A phenylalanine on the target, TINF2, lies in a nonpolar patch rimmed by charged side chains, and a 69-residue helical minibinder is modelled against it. All structures and binding effects described here are computed, not measured.

Target sequence: MATPPGAGPAALRFVAAASWQVVRGRCVEHFPRVLEFLRYLRAAAPGLVRYRHHERLCMGLKAKLVVELILQGRPWAQVLNALHHHFPESGPAVRDPKITKQDLRKISEAQETFCQQVKQLAEAPVDLASKLQELEQEYGETFLAAMEKLFFEYLCQLEKALPLLQAQQVLLVQNT

Starting binder: MTPLERKLHEALVDLLVEAILEDMPKEEVERKLDKILEKYAKESGGDPEFLEAMAKMAEAFRRAYRFLQ

A model of the two together, with the target as the first chain:
């Protein structure tokens, strides 16, 4: 469900509605499509929400994806591959001067903490069953409800921005 | 989930999201959490089943906050 650059407001509303249904329905296997949409929005409209709002939402959806594989009992090789895919060791450098060093540090530390938690579980510790129960509680309905509300707030900002984007598209067409 | 439990859960989720969006200090998060828990404990009239559910929700809140902070 990729959203091409320069998509009009109607297309954005359609993708937003579909992504909303995925999150509300707790369709974790489809969270990658929501992440793709969020990546598009960040690139197209970086001022839509603050960096911490964007990164915390994305980080949470990615973490739930990995946790779901663990709770389903998937082979650890598959879990660790998903972990590396969603939390690459050397991600793109952030160069937006509006982003504080504190936000960058907190996000990086949270991601590293999660990655280490998963890697430690993959080593089959003696208390694995207890740790998996804690993981299920930590990424349960309270966590998912918070992600849903963060996404709702994100979509509220998108709706506020759509009239301006439509007006800008008309002006660009007239001047081309 | 009872209506009162649902209201408590909504209040906790709202606090969690506010804490993330405003980069709320840990001390302030704990104070607001305690006030919410005190309010709903009183509103429940000390109902043991409600207090047990509340304790589980508070634990879920603290776990989610630790990751999202």
């Amino acid at each position: 469900m990729a959203t091409p650059p320069g998509a009009g407001p109607a297309a954005l509303r359609f993708v937003a509605a579909a992504s909303w249904q995925v999150v509300r329905g707790r369709c974790v296997e489809h969270f990658p499509r929501v992440l793709e949409f969020l990546r598009y929005l960040r690139a197209a409209a970086p001022g839509l929400v603050r960096y911490r709002h964007h990164e915390r939402l994305c980080m949470g959806l990615k973490a739930k994806l990995v946790v779901e594989l663990i709770l389903q009992g998937r082979p650890w090789a598959q879990v660790l591959n998903a972990l590396h895919h969603h939390f690459p060791e050397s991600g793109p450098a952030v160069r937006d001067p509006k982003i504080t060093k504190q936000d960058l540090r907190k996000i990086s530390e949270a991601q590293e903490t999660f990655c280490q938690q998963v890697k430690q579980l993959a080593e089959a510790p003696v208390d694995l069953a207890s740790k998996l129960q804690e993981l299920e509680q930590e990424y349960g309905e309270t966590f998912l409800a918070a992600m849903e509300k963060l996404f709702f707030e994100y979509l509220c900002q998108l709706e506020k921005a759509l009239p301006l984007l439509q007006a800008q598209q008309v002006l660009l067409v007239q001047n081309t | 989930m009872t209506p009162l439990e649902r209201k408590l859960h909504e209040a906790l989720v709202d606090l969690l999201v506010e804490a993330i969006l405003e980069d709320m200090p840990k001390e302030e998060v704990e104070r607001k959490l305690d006030k919410i828990l005190e309010k709903y404990a009183k509103e429940s009239g000390g109902d043991p089943e409600f207090l047990e559910a509340m304790a589980k929700m508070a634990e879920a809140f603290r776990r989610a906050y630790r990751f999202l902070q």

That phenylalanine is the target's F143, and the binder's third helix covers it with A64, F67 and L68. The binder's first helix runs along the target's T142, A145, A146, K149 and L150. Each variant is made from the parent sequence, the best design up to that point, and compared with it.

## Variant 1: D14Q

The predicted binding verdict for D14Q is much worse. In the parent sequence, D14 on the first helix forms a salt bridge with the target's K149, whereas the variant has no reliable placement. Glutamine can hydrogen-bond but carries no charge, so the charge pairing probably matters.

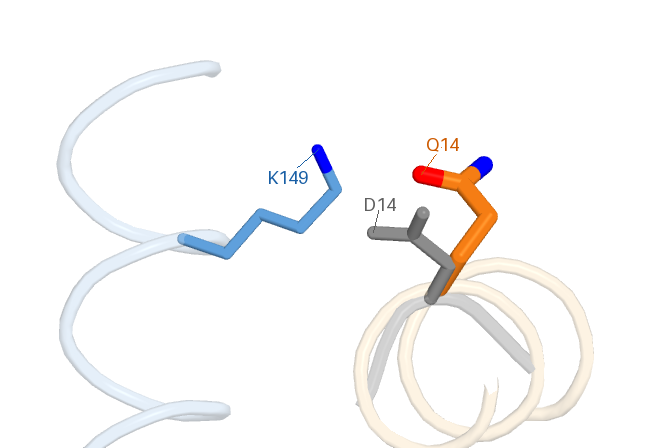
D14Q laid onto the parent's pose near K149, with the old side chain gray, the new one orange and the target's residues blue. These views use one predicted model apiece and draw its polar contacts as dashes; the text counts only contacts that most of the models share.

## Variant 2: V13S

The replacement V13S is predicted to be strongly destabilizing for binding. V13 rests against the target's A145 and A146, and with serine the model finds no convincing complex. Two alanines offer a low, nonpolar surface that a small hydroxyl side chain probably covers poorly.

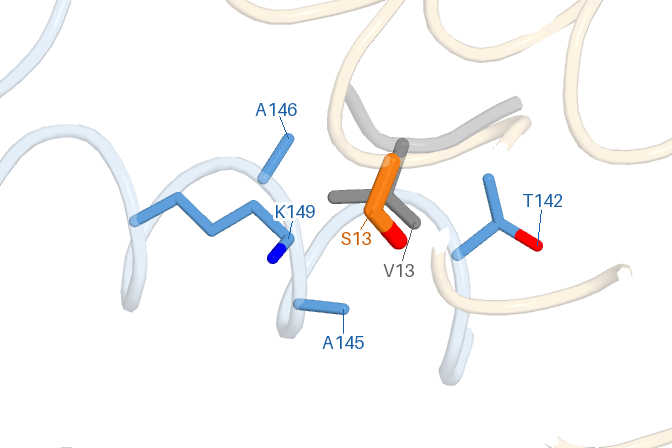
V13S beside the target's T142, A145, A146 and K149.

## Variant 3: V17W

With V17W, predicted affinity falls far below that of the parent sequence. V17, a turn further along the first helix, fits against the target's A146, K149 and L150. The variant cannot be placed with confidence, plausibly because the indole is too large for this space between helices.

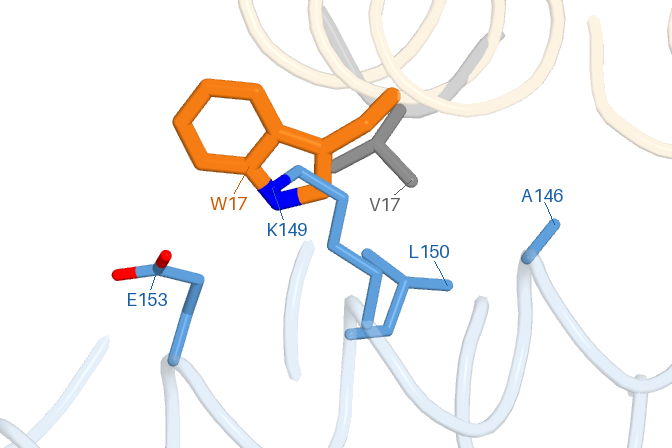
V17W with the target's A146, K149, L150 and E153.

## Variant 4: R63K

Predicted binding holds about steady with R63K. On the binder's third helix, R63 lies against the target's E134 and E138. Lysine keeps the E138 contact and trades E134 for a hydrogen bond to the target's Q137, while the binder's D23 no longer sits near the like charge of the target's D103. A long, positive side chain seems to suit this acidic edge, but the parent sequence keeps arginine.

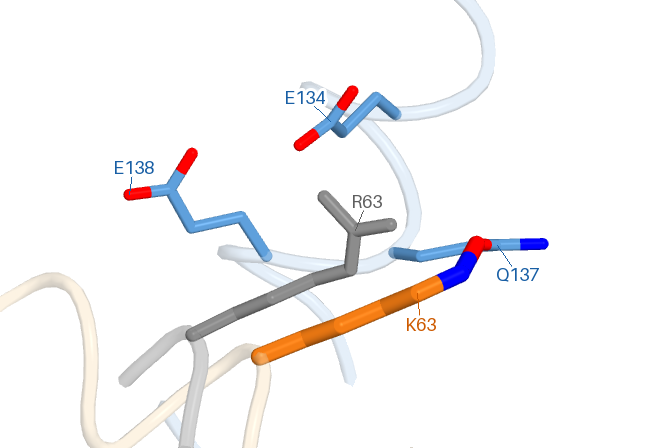
R63K near the target's E134, Q137 and E138.

## Variant 5: R63S

R63S is computed to destabilize binding. Arginine's contacts with the target's E134 and E138 give way to an uncertain placement of the binder. Serine lacks both the reach and the positive charge shared by arginine and lysine, and either loss could be responsible.

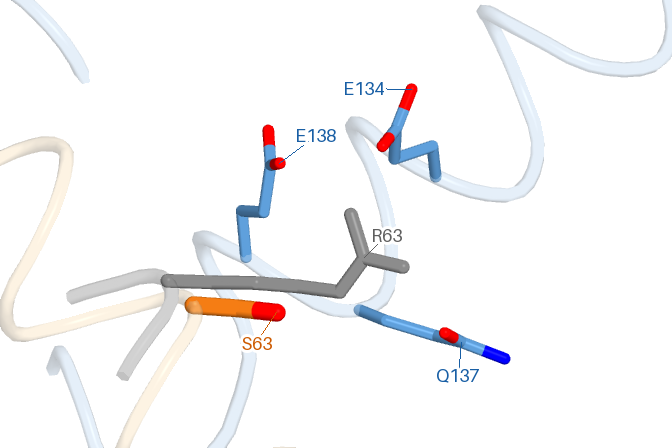
R63S near the target's E134, Q137 and E138.

## Variant 6: P25S and Y65F

Together, P25S and Y65F raise predicted affinity over the parent sequence. Neither position, 25 in a binder loop or 65 on the third helix, touches the target consistently before or after, and the binder's L68 even loses contact with the target's F143. The contacts do not explain the gain, and neither replacement can be credited alone. Both are carried forward.

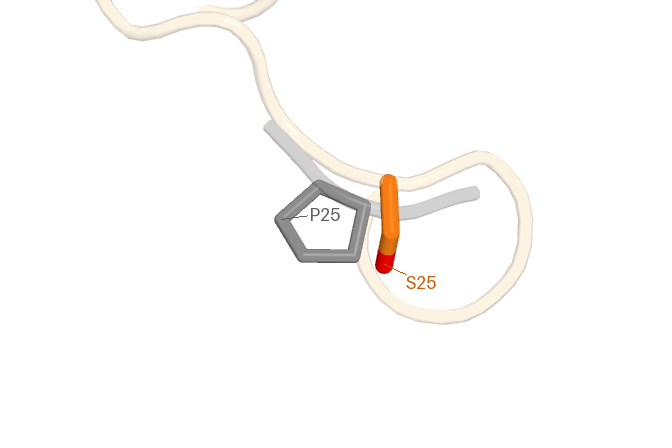
P25S, with no target residue close enough to be drawn.

## Variant 7: L21F and R66E

For L21F with R66E, predicted binding is much worse, and no dependable complex emerges. In the parent sequence, L21 nestles against the target's H53 and L150 and makes a backbone hydrogen bond to its R50, while the binder's R66 forms a salt bridge with the target's E138. The ring may crowd the first site and the reversed charge may repel E138, but the two effects cannot be separated.

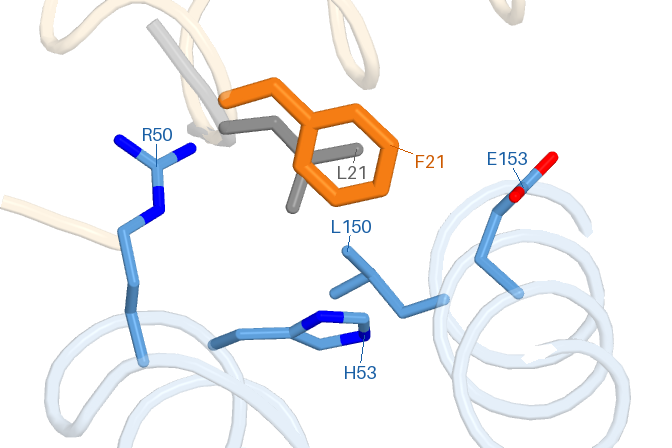
L21F laid onto the parent's pose, with the target's R50, H53, L150 and E153.

## Variant 8: L16F and R63Q

The pair L16F and R63Q is predicted to destabilize binding severely. The binder's L16 contacts the target's A146, and its R63 contacts the target's E138, but the variant's position is unresolved. Extra bulk on the first helix, lost charge on the third, or both could account for this.

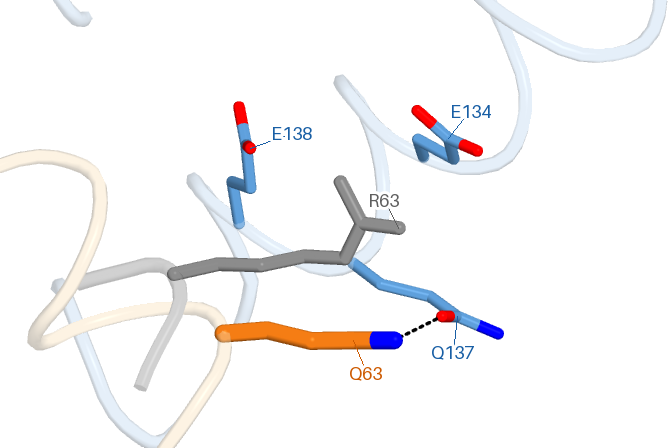
R63Q near the target's E134, Q137 and E138.

## Variant 9: V17T

V17T leaves predicted affinity greatly diminished. Threonine has nearly the shape of valine, yet the fit against the target's A146, K149 and L150 gives way to an unreliable model. Size therefore seems to be only part of the requirement: a hydroxyl in place of a methyl is probably costly on this largely nonpolar surface.

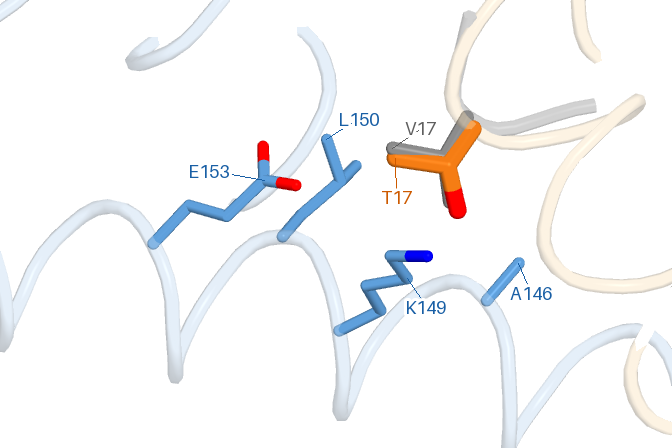
V17T with the target's A146, K149, L150 and E153.

## Variant 10: L68M

Predicted binding worsens with L68M. Near the binder's C-terminus, L68 makes a backbone hydrogen bond to the target's R56. Methionine keeps it and adds contact with the target's F143 and M147, but the binder's F67 loses touch with the target's A63. The flexible chain may unsettle its neighbor, and reaching more of the target is not enough to compensate.

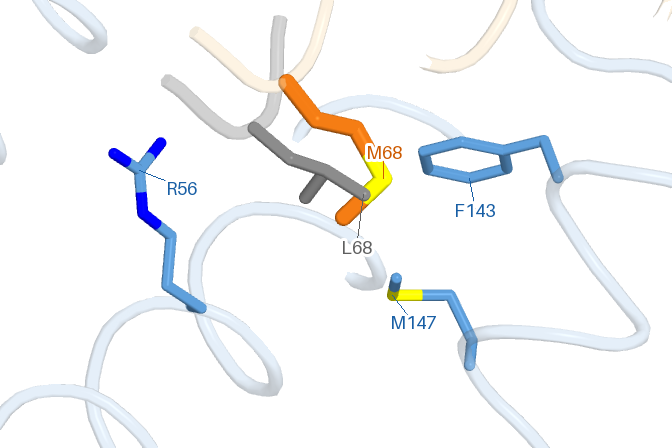
L68M among the target's R56, F143 and M147.

## Variant 11: H9T

H9T is expected to be strongly destabilizing for binding. Early in the first helix, H9 hydrogen-bonds to the target's T142, and with threonine the binder has no trustworthy position. Threonine can also form hydrogen bonds, but it may be too short to make this one.

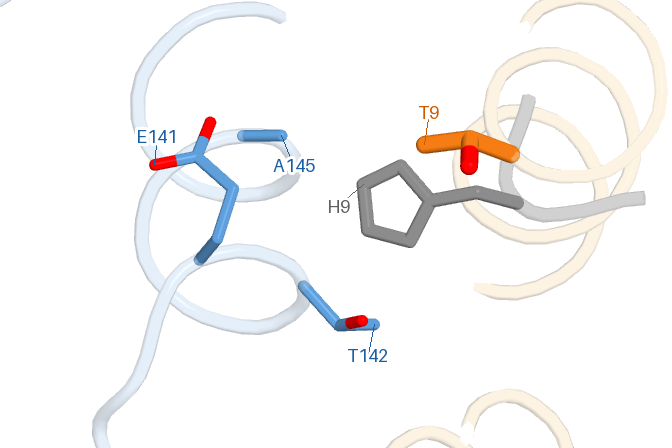
H9T beside the target's E141, T142 and A145.

## Variant 12: F61M

F61M lifts predicted affinity far above that of the parent sequence. This third-helix position only grazes the target's T142, whether as phenylalanine or methionine, so the contacts do not account for the gain. A slimmer, more flexible side chain might let the binder's own helices settle better. The replacement joins P25S and Y65F in the parent sequence.

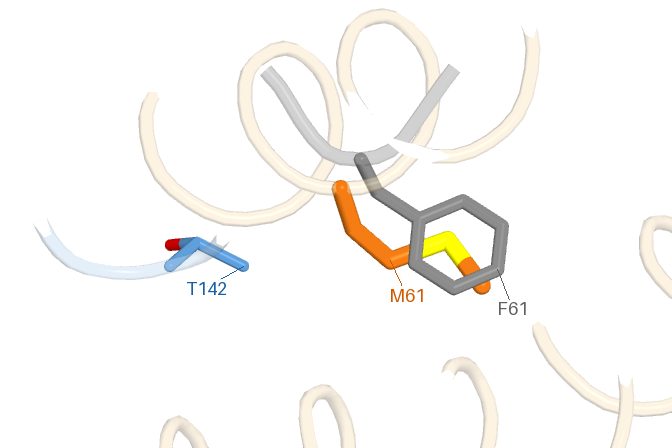
F61M near the target's T142.

## Variant 13: V17I

The predicted verdict for V17I is weaker binding. In the current parent sequence, V17 touches the target's A146 and K149. Isoleucine reaches the target's L150 as well, but the binder's I20 loses its own contact there. Taken with tryptophan and threonine, this suggests a snug, nonpolar site where even one extra carbon disturbs the fit.

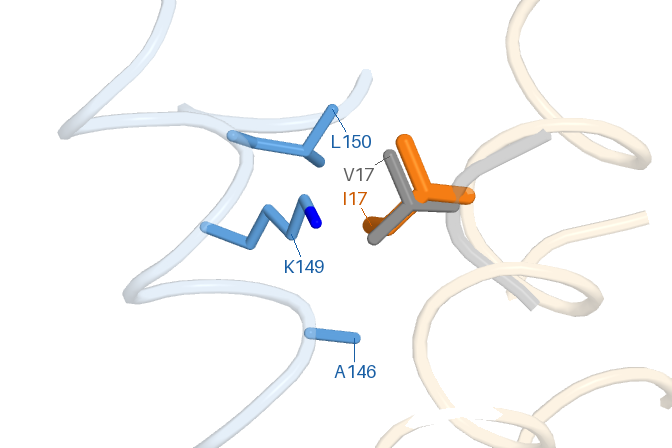
V17I against the target's A146, K149 and L150.

## Variant 14: L68F

L68F is predicted to stabilize binding. Leucine here touches the target's M147 and hydrogen-bonds through its backbone to the target's R56. Phenylalanine gives up that bond but lies against R56, F143 and M147, and the binder's E10 gains a salt bridge with the target's K149. Since methionine also reached F143 and M147 and fared worse, the advantage may lie in a rigid, flat ring that suits both aromatic and arginine neighbors. L68F is carried forward.

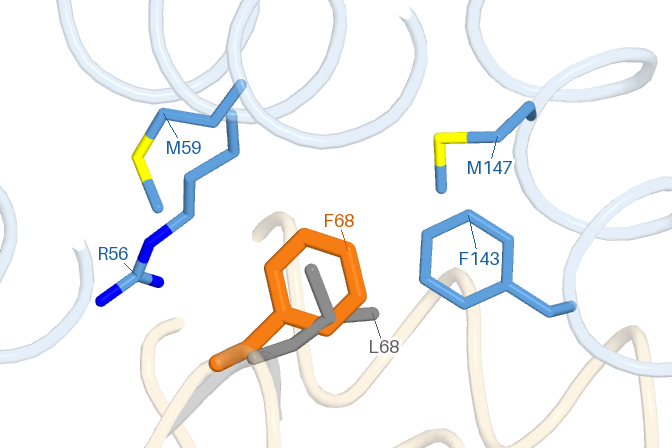
L68F among the target's R56, M59, F143 and M147.

## Variant 15: H9F

Predicted affinity drops sharply with H9F, and the model cannot settle on a bound arrangement. Phenylalanine offers a ring, as histidine does, but no nitrogen to hydrogen-bond with the target's T142. Together with the threonine result, this suggests that the position needs both reach and a polar atom.

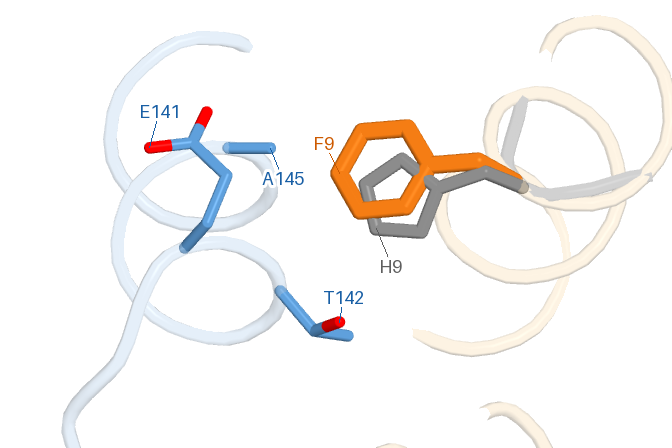
H9F laid onto the parent's pose, with the target's E141, T142 and A145.

## Variant 16: L16A

Modelled binding worsens with L16A. Leucine touches the target's A146, whereas alanine makes no lasting contact. The binder's V17 picks up the target's L150, but its E10 loses the salt bridge with the target's K149. Leucine's bulk probably helps seat the first helix.

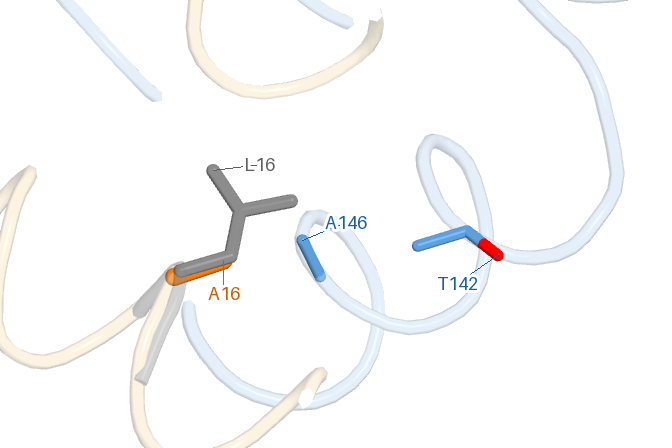
L16A near the target's T142 and A146.

## Variant 17: R63K

In this parent sequence, R63K is predicted to destabilize binding. Arginine now hydrogen-bonds to the target's Q137 and rests against its E138. Lysine keeps both contacts, and it and the binder's R66 each gain a salt bridge with the target's E134, so the contacts do not explain the decline. The same replacement was neutral earlier, which suggests that its effect depends on the surrounding sequence. Arginine stays.

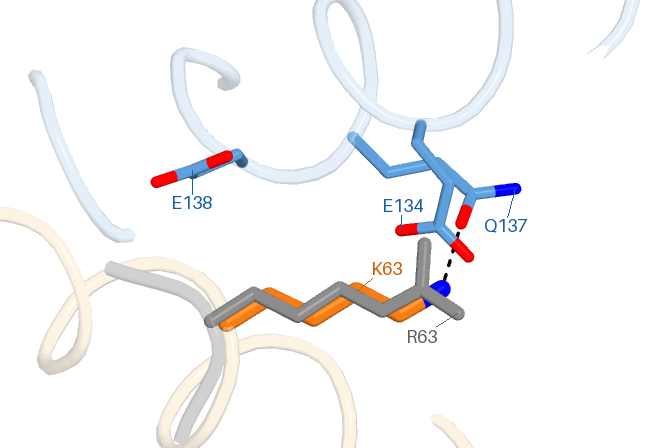
R63K with the target's E134, Q137 and E138.

## What the predictions favor

The best design is variant 14, which carries P25S, F61M, Y65F and L68F. Its interface is modelled with confidence, and it is predicted to bind far better than the starting binder.

Final binder: MTPLERKLHEALVDLLVEAILEDMSKEEVERKLDKILEKYAKESGGDPEFLEAMAKMAEAMRRAFRFFQ

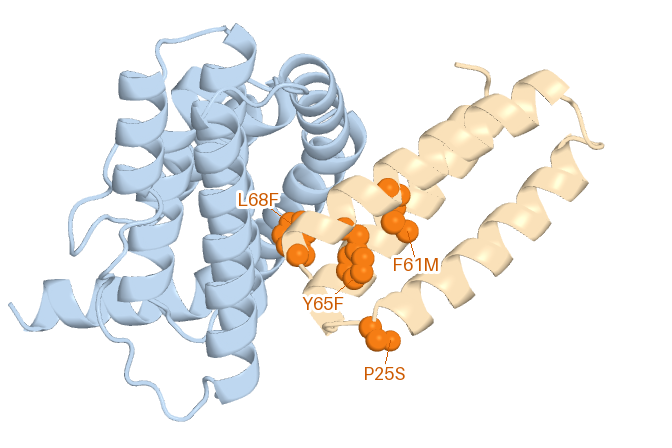
The whole final complex, with the target pale blue, the binder pale orange and the side chains that differ from the start as orange spheres.

On the binder's first helix, the predictions favor valines at 13 and 17 and leucine at 16, gathered around the target's A146. Histidine at 9 reaches the target's T142, and aspartate at 14, joined by E10, pairs with its K149. Further along, the binder's I20 and L21 cover the target's L150, and its E22 and D23 meet the target's R50, R56 and K106, though none of these is tested alone.

On the third helix, the predictions favor phenylalanine at 68, against the target's R56, F143 and M147, beside the broad contact made by the binder's unchanged F67. Arginine at 63 suits the acidic edge around the target's E138, which the binder's R66 also engages. Positions with little or no target contact count too, as methionine at 61 and the pairing of S25 with F65 show.

The predictions disfavor hydroxyl side chains at binder positions 13 and 17, anything larger than valine at 17, alanine at 16, methionine at 68, and loss of the hydrogen bond at 9 or the charge at 14 or 63. Added contacts alone are a poor guide, since several variants gain them and still lose predicted affinity.